# A nanobody against a DUF7718 domain-containing protein

Target, a DUF7718 domain-containing protein or one domain of it: MKLTRHTYLLTLNDRKRHEHVTEQGAVKQFTVQYETFIEGNWCPVIRYDTAHGFPHMDRIRPDDTVEKIPLLTKDLGEALTFADQDIDENWARYKEAYLKRKRA

Starting nanobody (VHH): EVQLVESGGGLVQPGGSLTLSCAASGSGFSNYDMAWYRQAPGKKRELVAEIDDEGNTEYMDSVKGRFTISRDNAKNSVYLQMNSLRAEDTAVYYCAANNGRDWESNKNHWGQGTLVTVSS

Backbone model:
């Protein structure tokens, strides 16, 4: 089993954390998370992971409540690729929504 | 659990060099992502450089090629080599530790800071 882990700075205050495990070339589990730096801490905003045995997306609110959204694909490699791309393309939109709820 | 103490700050002329050190106490240093942040008067604290538990590094654009972050897990220490210093680098520099295995709210552990002044 091989662990791959990396942190990508999107800006000085925004990062994507990526971790996945492969076995014989097949993805077995992953976590990919967008975080933003607020008041000295990295705060999770979006998390894609394979907890509970299926790939899903968590929308994390400033009060730490979570909206859990299952992904349609059961293929973990496709889900991982989608998770990485979604965060790379949409993190700013997710940040704006998160911050709007924080101010509300 | 982890405590961080910075050292190595001081007064230096433009173009000069300094090495900052951060000594960590407590267990689990090798599992932490370590970083240097800085805060100039009246400004927000900003990330300068980060080194993960595997030794991979990231830098803010304005310090790339001038600053080098490194770690020594045997000594529970992280370093920032600062070369070609400019007046804009003047700030209090903070060492930070972040548990890279914690996916919930990632609270940084902060040191007390060390002042770097770049002035003629």
């Amino acid at each position: 089993m091989k662990l791959t882990r990396h942190t990508y700075l999107l800006t000085l205050n925004d990062r994507k954390r990526h971790e996945h495990v492969t076995e014989q070339g097949a993805v077995k589990q992953f976590t990919v998370q967008y975080e933003t730096f607020i008041e000295g801490n990295w705060c999770p905003v979006i998390r894609y992971d394979t907890a509970h045995g299926f790939p899903h997306m968590d929308r994390i609110r400033p009060d730490d409540t979570v909206e859990k959204i299952p992904l349609l694909t059961k293929d973990l490699g496709e889900a991982l690729t989608f998770a990485d791309q979604d965060i790379d393309e949409n993190w700013a939109r997710y940040k704006e929504a998160y911050l709007k709820r924080k101010r509300a | 659990e982890v405590q961080l103490v910075e050292s190595g700050g001081g007064l230096v002329q433009p173009g000069g060099s300094l090495t900052l050190s951060c000594a960590a106490s407590g267990s689990g240093f090798s599992n932490y992502d370590m970083a240097w942040y800085r805060q100039a008067p009246g400004k927000k604290r900003e990330l300068v450089a980060e080194i993960d538990d595997e030794g991979n590094t990231e830098y803010m654009d304005s310090v790339k090629g001038r600053f080098t972050i490194s770690r020594d897990n045997a000594k529970n220490s992280v370093y920032l080599q600062m070369n070609s210093l400019r007046a804009e680098d003047t700030a209090v520099y903070y060492c930070a530790a972040n548990n890279g295995r914690d996916w919930e709210s990632n609270k940084n552990h902060w040191g007390q800071g060390t002042l770097v002044t770049v002035s003629s």

Residues are numbered sequentially along each chain, not by an antibody scheme. All structures and binding outcomes described here were computed, and none was measured.

The site lay mainly on the target's β-strands. The binder's CDR2 met R5, L9 and R15. Its CDR3 crossed a polar surface formed by R17, E19, T31, Q33, E35 and R47 and continued along G40 to W42, while aromatic framework residues rested against the target's F37. Each mutant was made from, and compared with, the best design so far, called the parent sequence.

## The CDR3 and CDR2 surfaces

Engineered into the parent sequence, the S105E mutation greatly loosened predicted binding and was not kept. The binder's S105, in CDR3, had made no lasting contact with the target, yet the mutant could not be placed on the site with confidence. A larger, charged side chain beside the binder's own E104 may have disturbed the loop, but no lost contact explained the result.

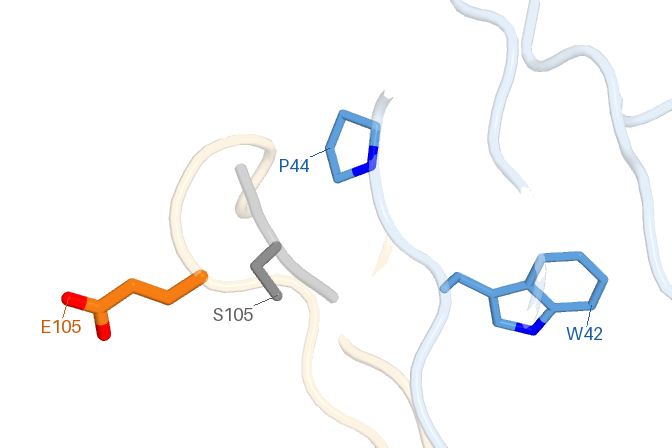
S105E laid onto the parent's pose near target W42 and P44, with the old side chain gray, the new one orange and target residues blue. In every panel, a dashed line is a polar contact in that particular model; the discussion ignores those that don't recur across predictions.

Against the target, the D53E/S105D form was predicted to perform worse than the parent sequence and was set aside. D53 in CDR2 had formed a salt bridge with the target's R5, whereas the mutant had no reliable binding geometry. Glutamate kept the charge but added a methylene group, which may have misplaced the carboxylate. An acid at position 105 could equally have been responsible.

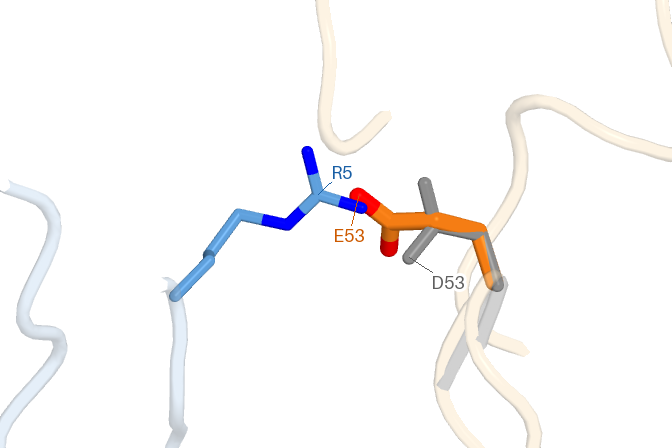
D53E laid onto the parent's pose, with target R5.

The E58F variant was set against the parent sequence, and its modelled binding was inferior, so E58 stayed. This CDR2 glutamate had lain against the target's L9. Phenylalanine might seem a natural partner for leucine, but no well-defined complex emerged, and the contacts left the reason open.

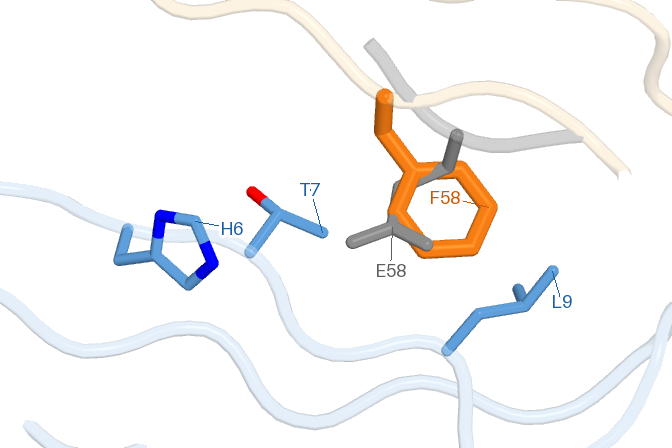
E58F with target H6, T7 and L9.

After W103L/K107Q, the predicted affinity was much lower, and both mutations were dropped. W103 in CDR3 had spread across the target's R17, E19, T31 and Q33, with backbone hydrogen bonds to Q33 and R47. The binder's K107 had leaned on N41. The mutant's position on the target was uncertain. An indole ring can cover the aliphatic stems of several polar side chains, as leucine cannot, so its loss was the likelier cause, although the mutations were not tested apart.

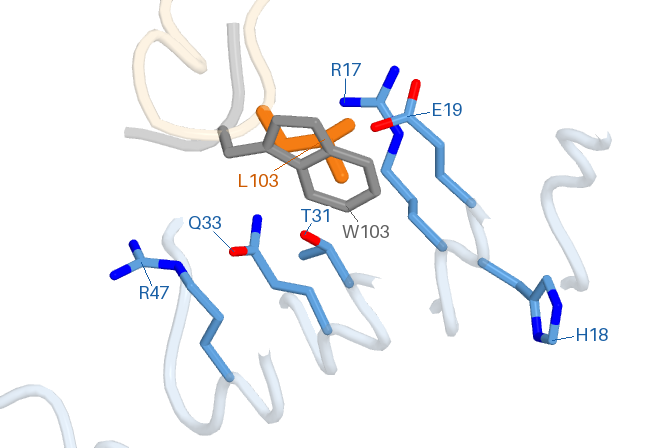
W103L with target R17, E19, T31, Q33 and R47.

## CDR3 along the target's R17 and W42

Introduced into the parent sequence, the G100S mutation tightened predicted binding and was carried forward. Both glycine and serine made a backbone hydrogen bond to the target's R17, and elsewhere the binder's N56 came to rest on H6. Since the serine added no contact of its own, it may have helped by restricting a flexible part of CDR3.

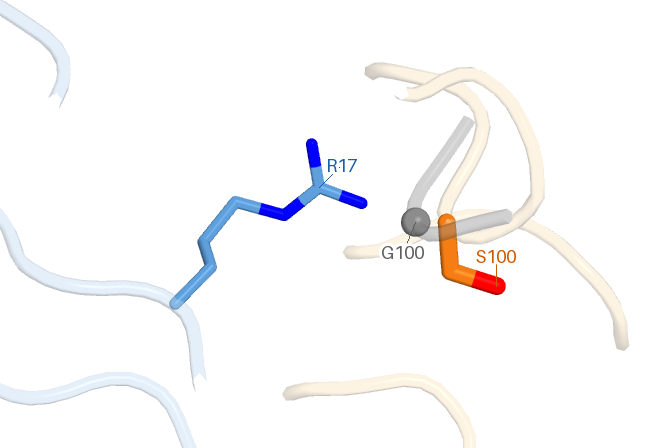
G100S with target R17.

The D52N/S105N/N106T form performed better than the parent sequence in the predictions and replaced it. The binder's N106 had hydrogen-bonded to the target's E35 and to the backbone of W42, while also lying against W42. T106 kept a bond to that backbone and nestled against both residues, a plausible fit for a β-branched side chain running beside a strand. D52 had grazed the target's H6, and S105, in this parent, had grazed W42 and P44, but neither new asparagine held a steady contact. The binder also lost the N56 contact with H6 and the salt bridge from E104 to R47. The gain could not be assigned to any one mutation.

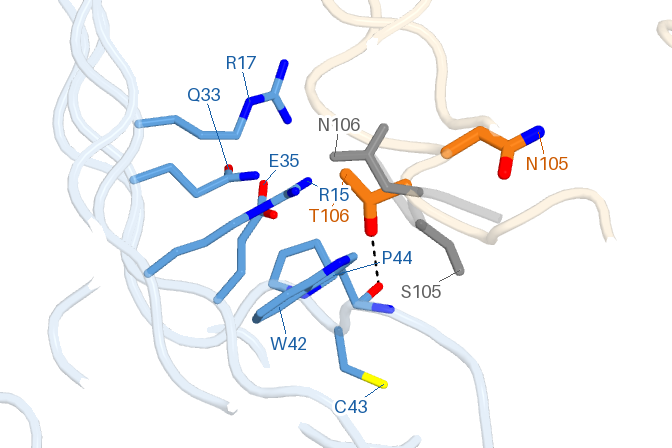
N106T and S105N with target residues including E35, W42 and P44.

When the E54R/K107N variant was set against the parent sequence, its computed binding was superior, and it became the new parent. E54 in CDR2 had only brushed the target's R5. R54 reached the backbone of L3 with a hydrogen bond, although it brought a positive charge close to R5. N107 rested on the target's N41 as the lysine had. The new bond may have outweighed the repulsion, but either mutation could have supplied the benefit.

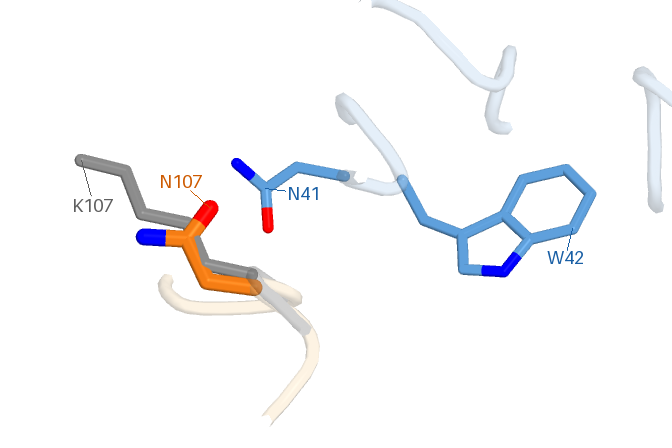
K107N with target N41 and W42.

## The target's arginines R5, R17 and R47

After D53Q/R101Y/T106Y, the expected affinity was far lower, and the parent sequence was retained. The mutations removed the charge that paired the binder's D53 with R5, neutralized R101 near that same target arginine, and put a bulky ring where T106 had fitted against E35 and W42. No dependable pose resulted. Any relief of repulsion was presumably outweighed by the lost salt bridge, crowding by a tyrosine, or both.

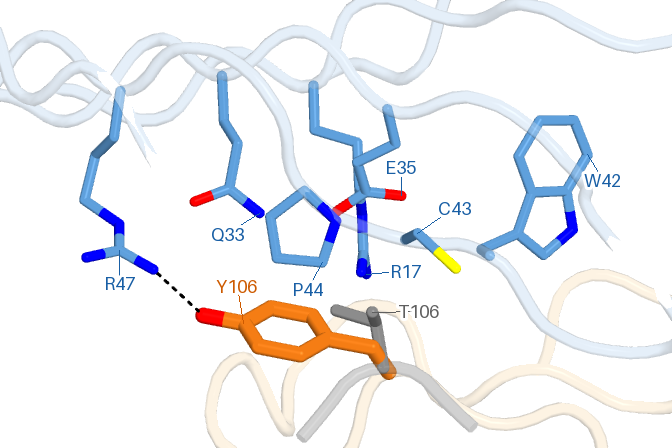
T106Y with target residues including Q33, E35, W42 and P44.

Built into the parent sequence, the S100R/E104R mutations sharply loosened modelled binding and were discarded. R100 kept the backbone bond to the target's R17 but pressed against R5. E104 had lightly touched the target's P44 and R47, and R104 now placed a like charge near R47. The binder's N108 also lost its hydrogen bonds to G40 and N41. Repulsion from the two target arginines probably shifted CDR3.

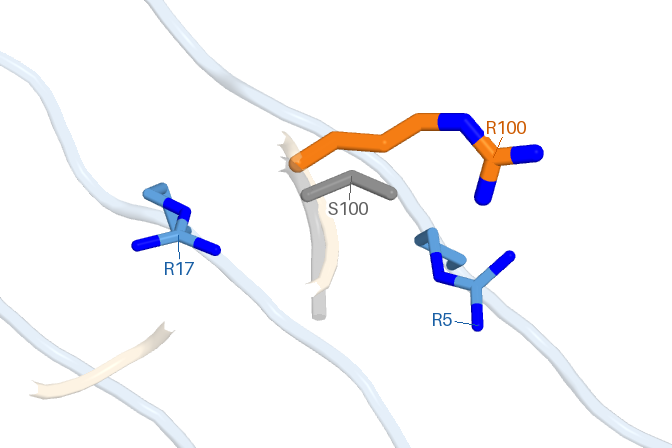
S100R with target R5 and R17.

Against the target, the N52L/W103L form was predicted to perform far worse than the parent sequence and was not kept. The binder's N52, which in this parent hydrogen-bonded to the backbone of R5, gave way to a leucine lying on T7. L103 still touched the target's R17 and T31 and kept its backbone bond to Q33, but lost the packing on E19 and Q33 and the bond to R47. Elsewhere, the binder's D53 lost its salt bridge and D102 its backbone bond to R17. A new bond from N98 to R17 and the separation of R54 from R5 did not compensate. The smaller footprint again suggested that leucine could not replace the indole.

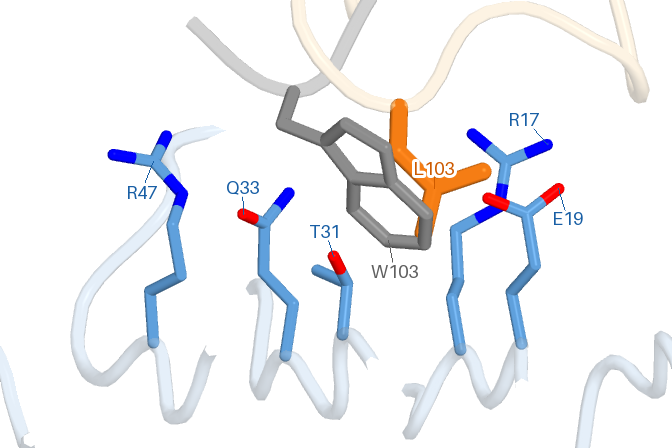
W103L with target R17, E19, T31, Q33 and R47.

The R101D/W103E variant was compared with the parent sequence, and its predicted binding was far inferior, so the parent stood. An aspartate at binder position 101 might have turned repulsion from R5 into attraction, but the mutant found no convincing placement. Replacing the broad W103 ring with a carboxylate near the target's E19 was a likely cause, though R101D may have contributed.

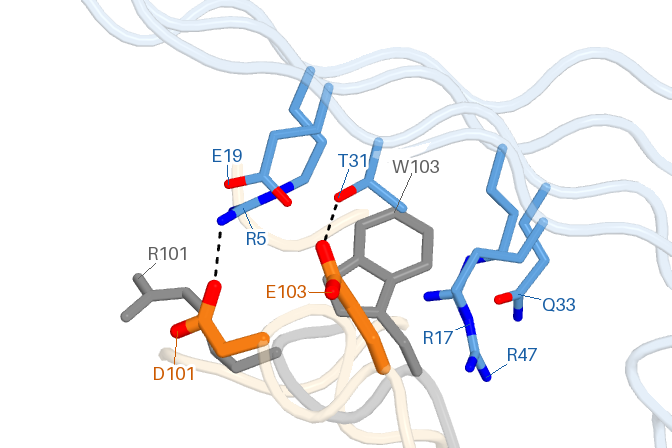
W103E and R101D with target R5, R17, E19, T31, Q33 and R47.

## The target's N-terminal strand

After R54F/E58F, the computed affinity was lower, and the pair was dropped. At binder position 54, the hydrogen bond to L3 and the like charge near R5 were exchanged for packing on R5. F58 kept the contact with the target's L9 and extended to L12, while the framework residue M60 lost its own contact with L12. The ring may therefore have merely displaced an existing interaction.

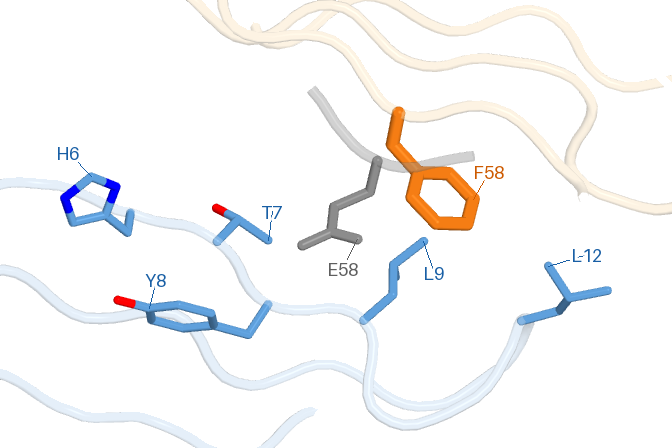
E58F with target H6, T7, Y8, L9 and L12.

Engineered alone into the parent sequence, the R54F mutation left predicted binding about the same and was not adopted. F54 lay against the target's L3 and R5, apparently a fair exchange for an arginine that brought both a hydrogen bond and repulsion. This pointed to E58F as the harmful part of the preceding pair, in agreement with its earlier effect alone.

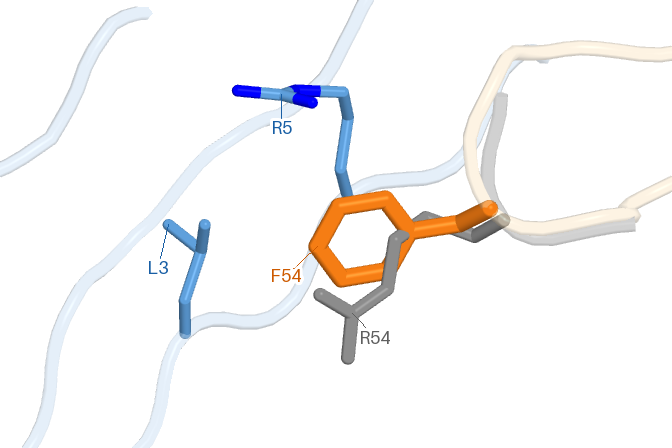
R54F with target L3 and R5.

The D53Q/R101D form performed far worse than the parent sequence in the predictions and was rejected. Both binder positions had been near the target's R5, D53 attracting it and R101 opposing it, and the mutant's binding mode was unresolved. An acid at 101 seemingly could not stand in for the acid at 53.

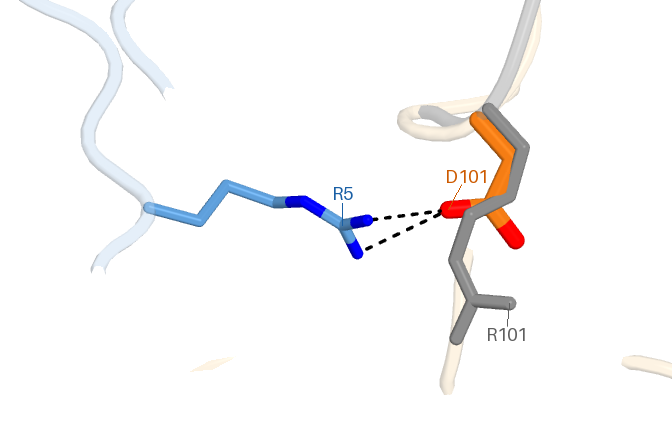
R101D with target R5.

Set against the parent sequence, the N52Y/R54W variant showed superior predicted binding, and both mutations were carried forward. The binder gave up hydrogen bonds to the backbone of R5 and L3. In their place, Y52 lay on the target's T7 and W54 covered H6 and T7, with no positive charge at 54 to oppose R5. Exposed hydrogen bonds compete with water, so covering the strand with two rings may have been worth more. The share of each ring remained unknown.

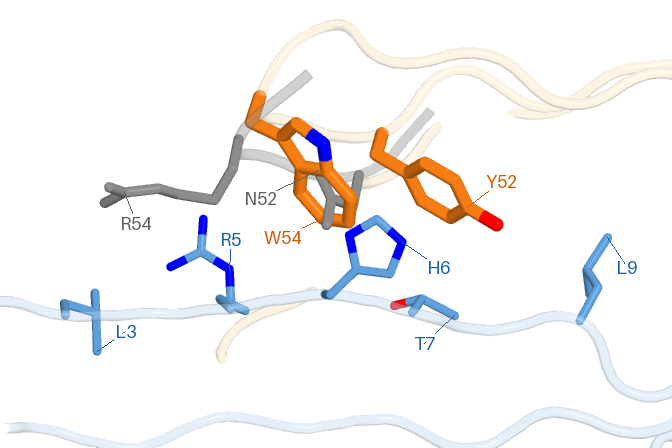
R54W and N52Y with target L3, R5, H6, T7 and L9.

## The polar face beneath CDR3

After N98L/E104L, the modelled affinity was much lower, and the parent sequence was kept. The binder's N98 had hydrogen-bonded to the target's R15, and E104 had skimmed P44 and R47. The mutant could not be positioned reliably. Leucine side chains offer arginine neither a hydrogen-bond acceptor nor an opposite charge, which probably made them poor partners here.

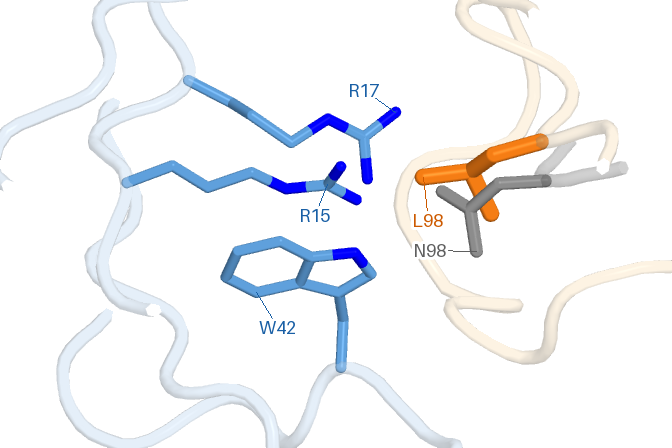
N98L with target R15, R17 and W42.

Placed in the parent sequence, the W103D mutation greatly loosened predicted binding and was discarded. Without the ring that had covered the target's R17, E19, T31 and Q33, no credible complex was obtained. This single mutation isolated position 103: a small acid could not replace the tryptophan, even with target arginines nearby.

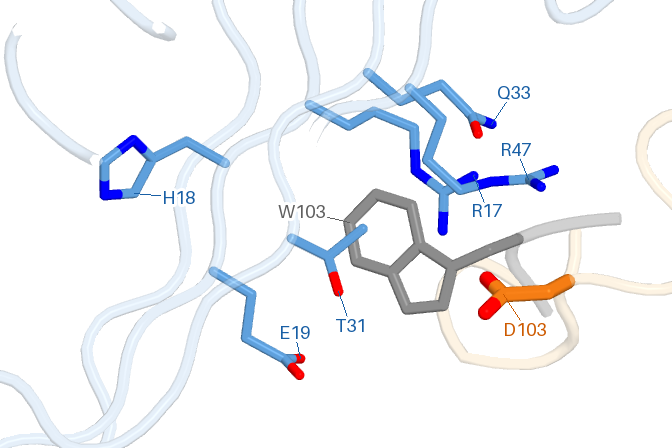
W103D laid onto the parent's pose, with target R17, E19, T31, Q33 and R47.

## The interface as a whole

The best design carried D52Y/E54W/G100S/S105N/N106T/K107N relative to the start. It was predicted to bind far better than the starting nanobody, with a confidently modelled interface.

Final sequence: EVQLVESGGGLVQPGGSLTLSCAASGSGFSNYDMAWYRQAPGKKRELVAEIYDWGNTEYMDSVKGRFTISRDNAKNSVYLQMNSLRAEDTAVYYCAANNSRDWENTNNHWGQGTLVTVSS

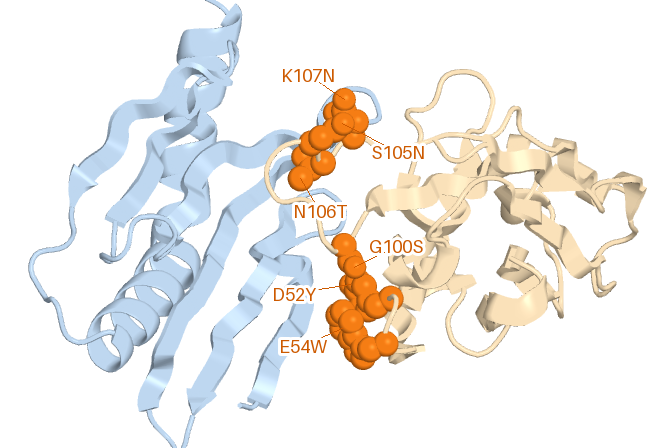
The final complex, with the target pale blue, the binder pale orange and the side chains that differ from the start as orange spheres.

The predictions favored tryptophan at binder position 103, spread over the target's R17, E19, T31 and Q33. Every mutant that replaced it fared far worse. They also favored keeping partners for the target's arginines, D53 for R5 and N98 for R15, although that evidence came from combined mutations. The salt bridge from E50 to R15 and the framework contacts of Y37 and W110 with F37 were present in both the starting and final designs but were never tested.

Around this core, the preferred binder had aromatic residues at 52 and 54 over the target's H6 and T7, and compact, neutral, polar residues in CDR3: serine at 100, threonine at 106 beside the target's W42, and asparagine at 105 and 107. The predictions argued against an acid at 105 and phenylalanine at 58. They also disfavored combinations that put arginines at 100 and 104, leucines at 98 and 104, or a bulky ring at 106.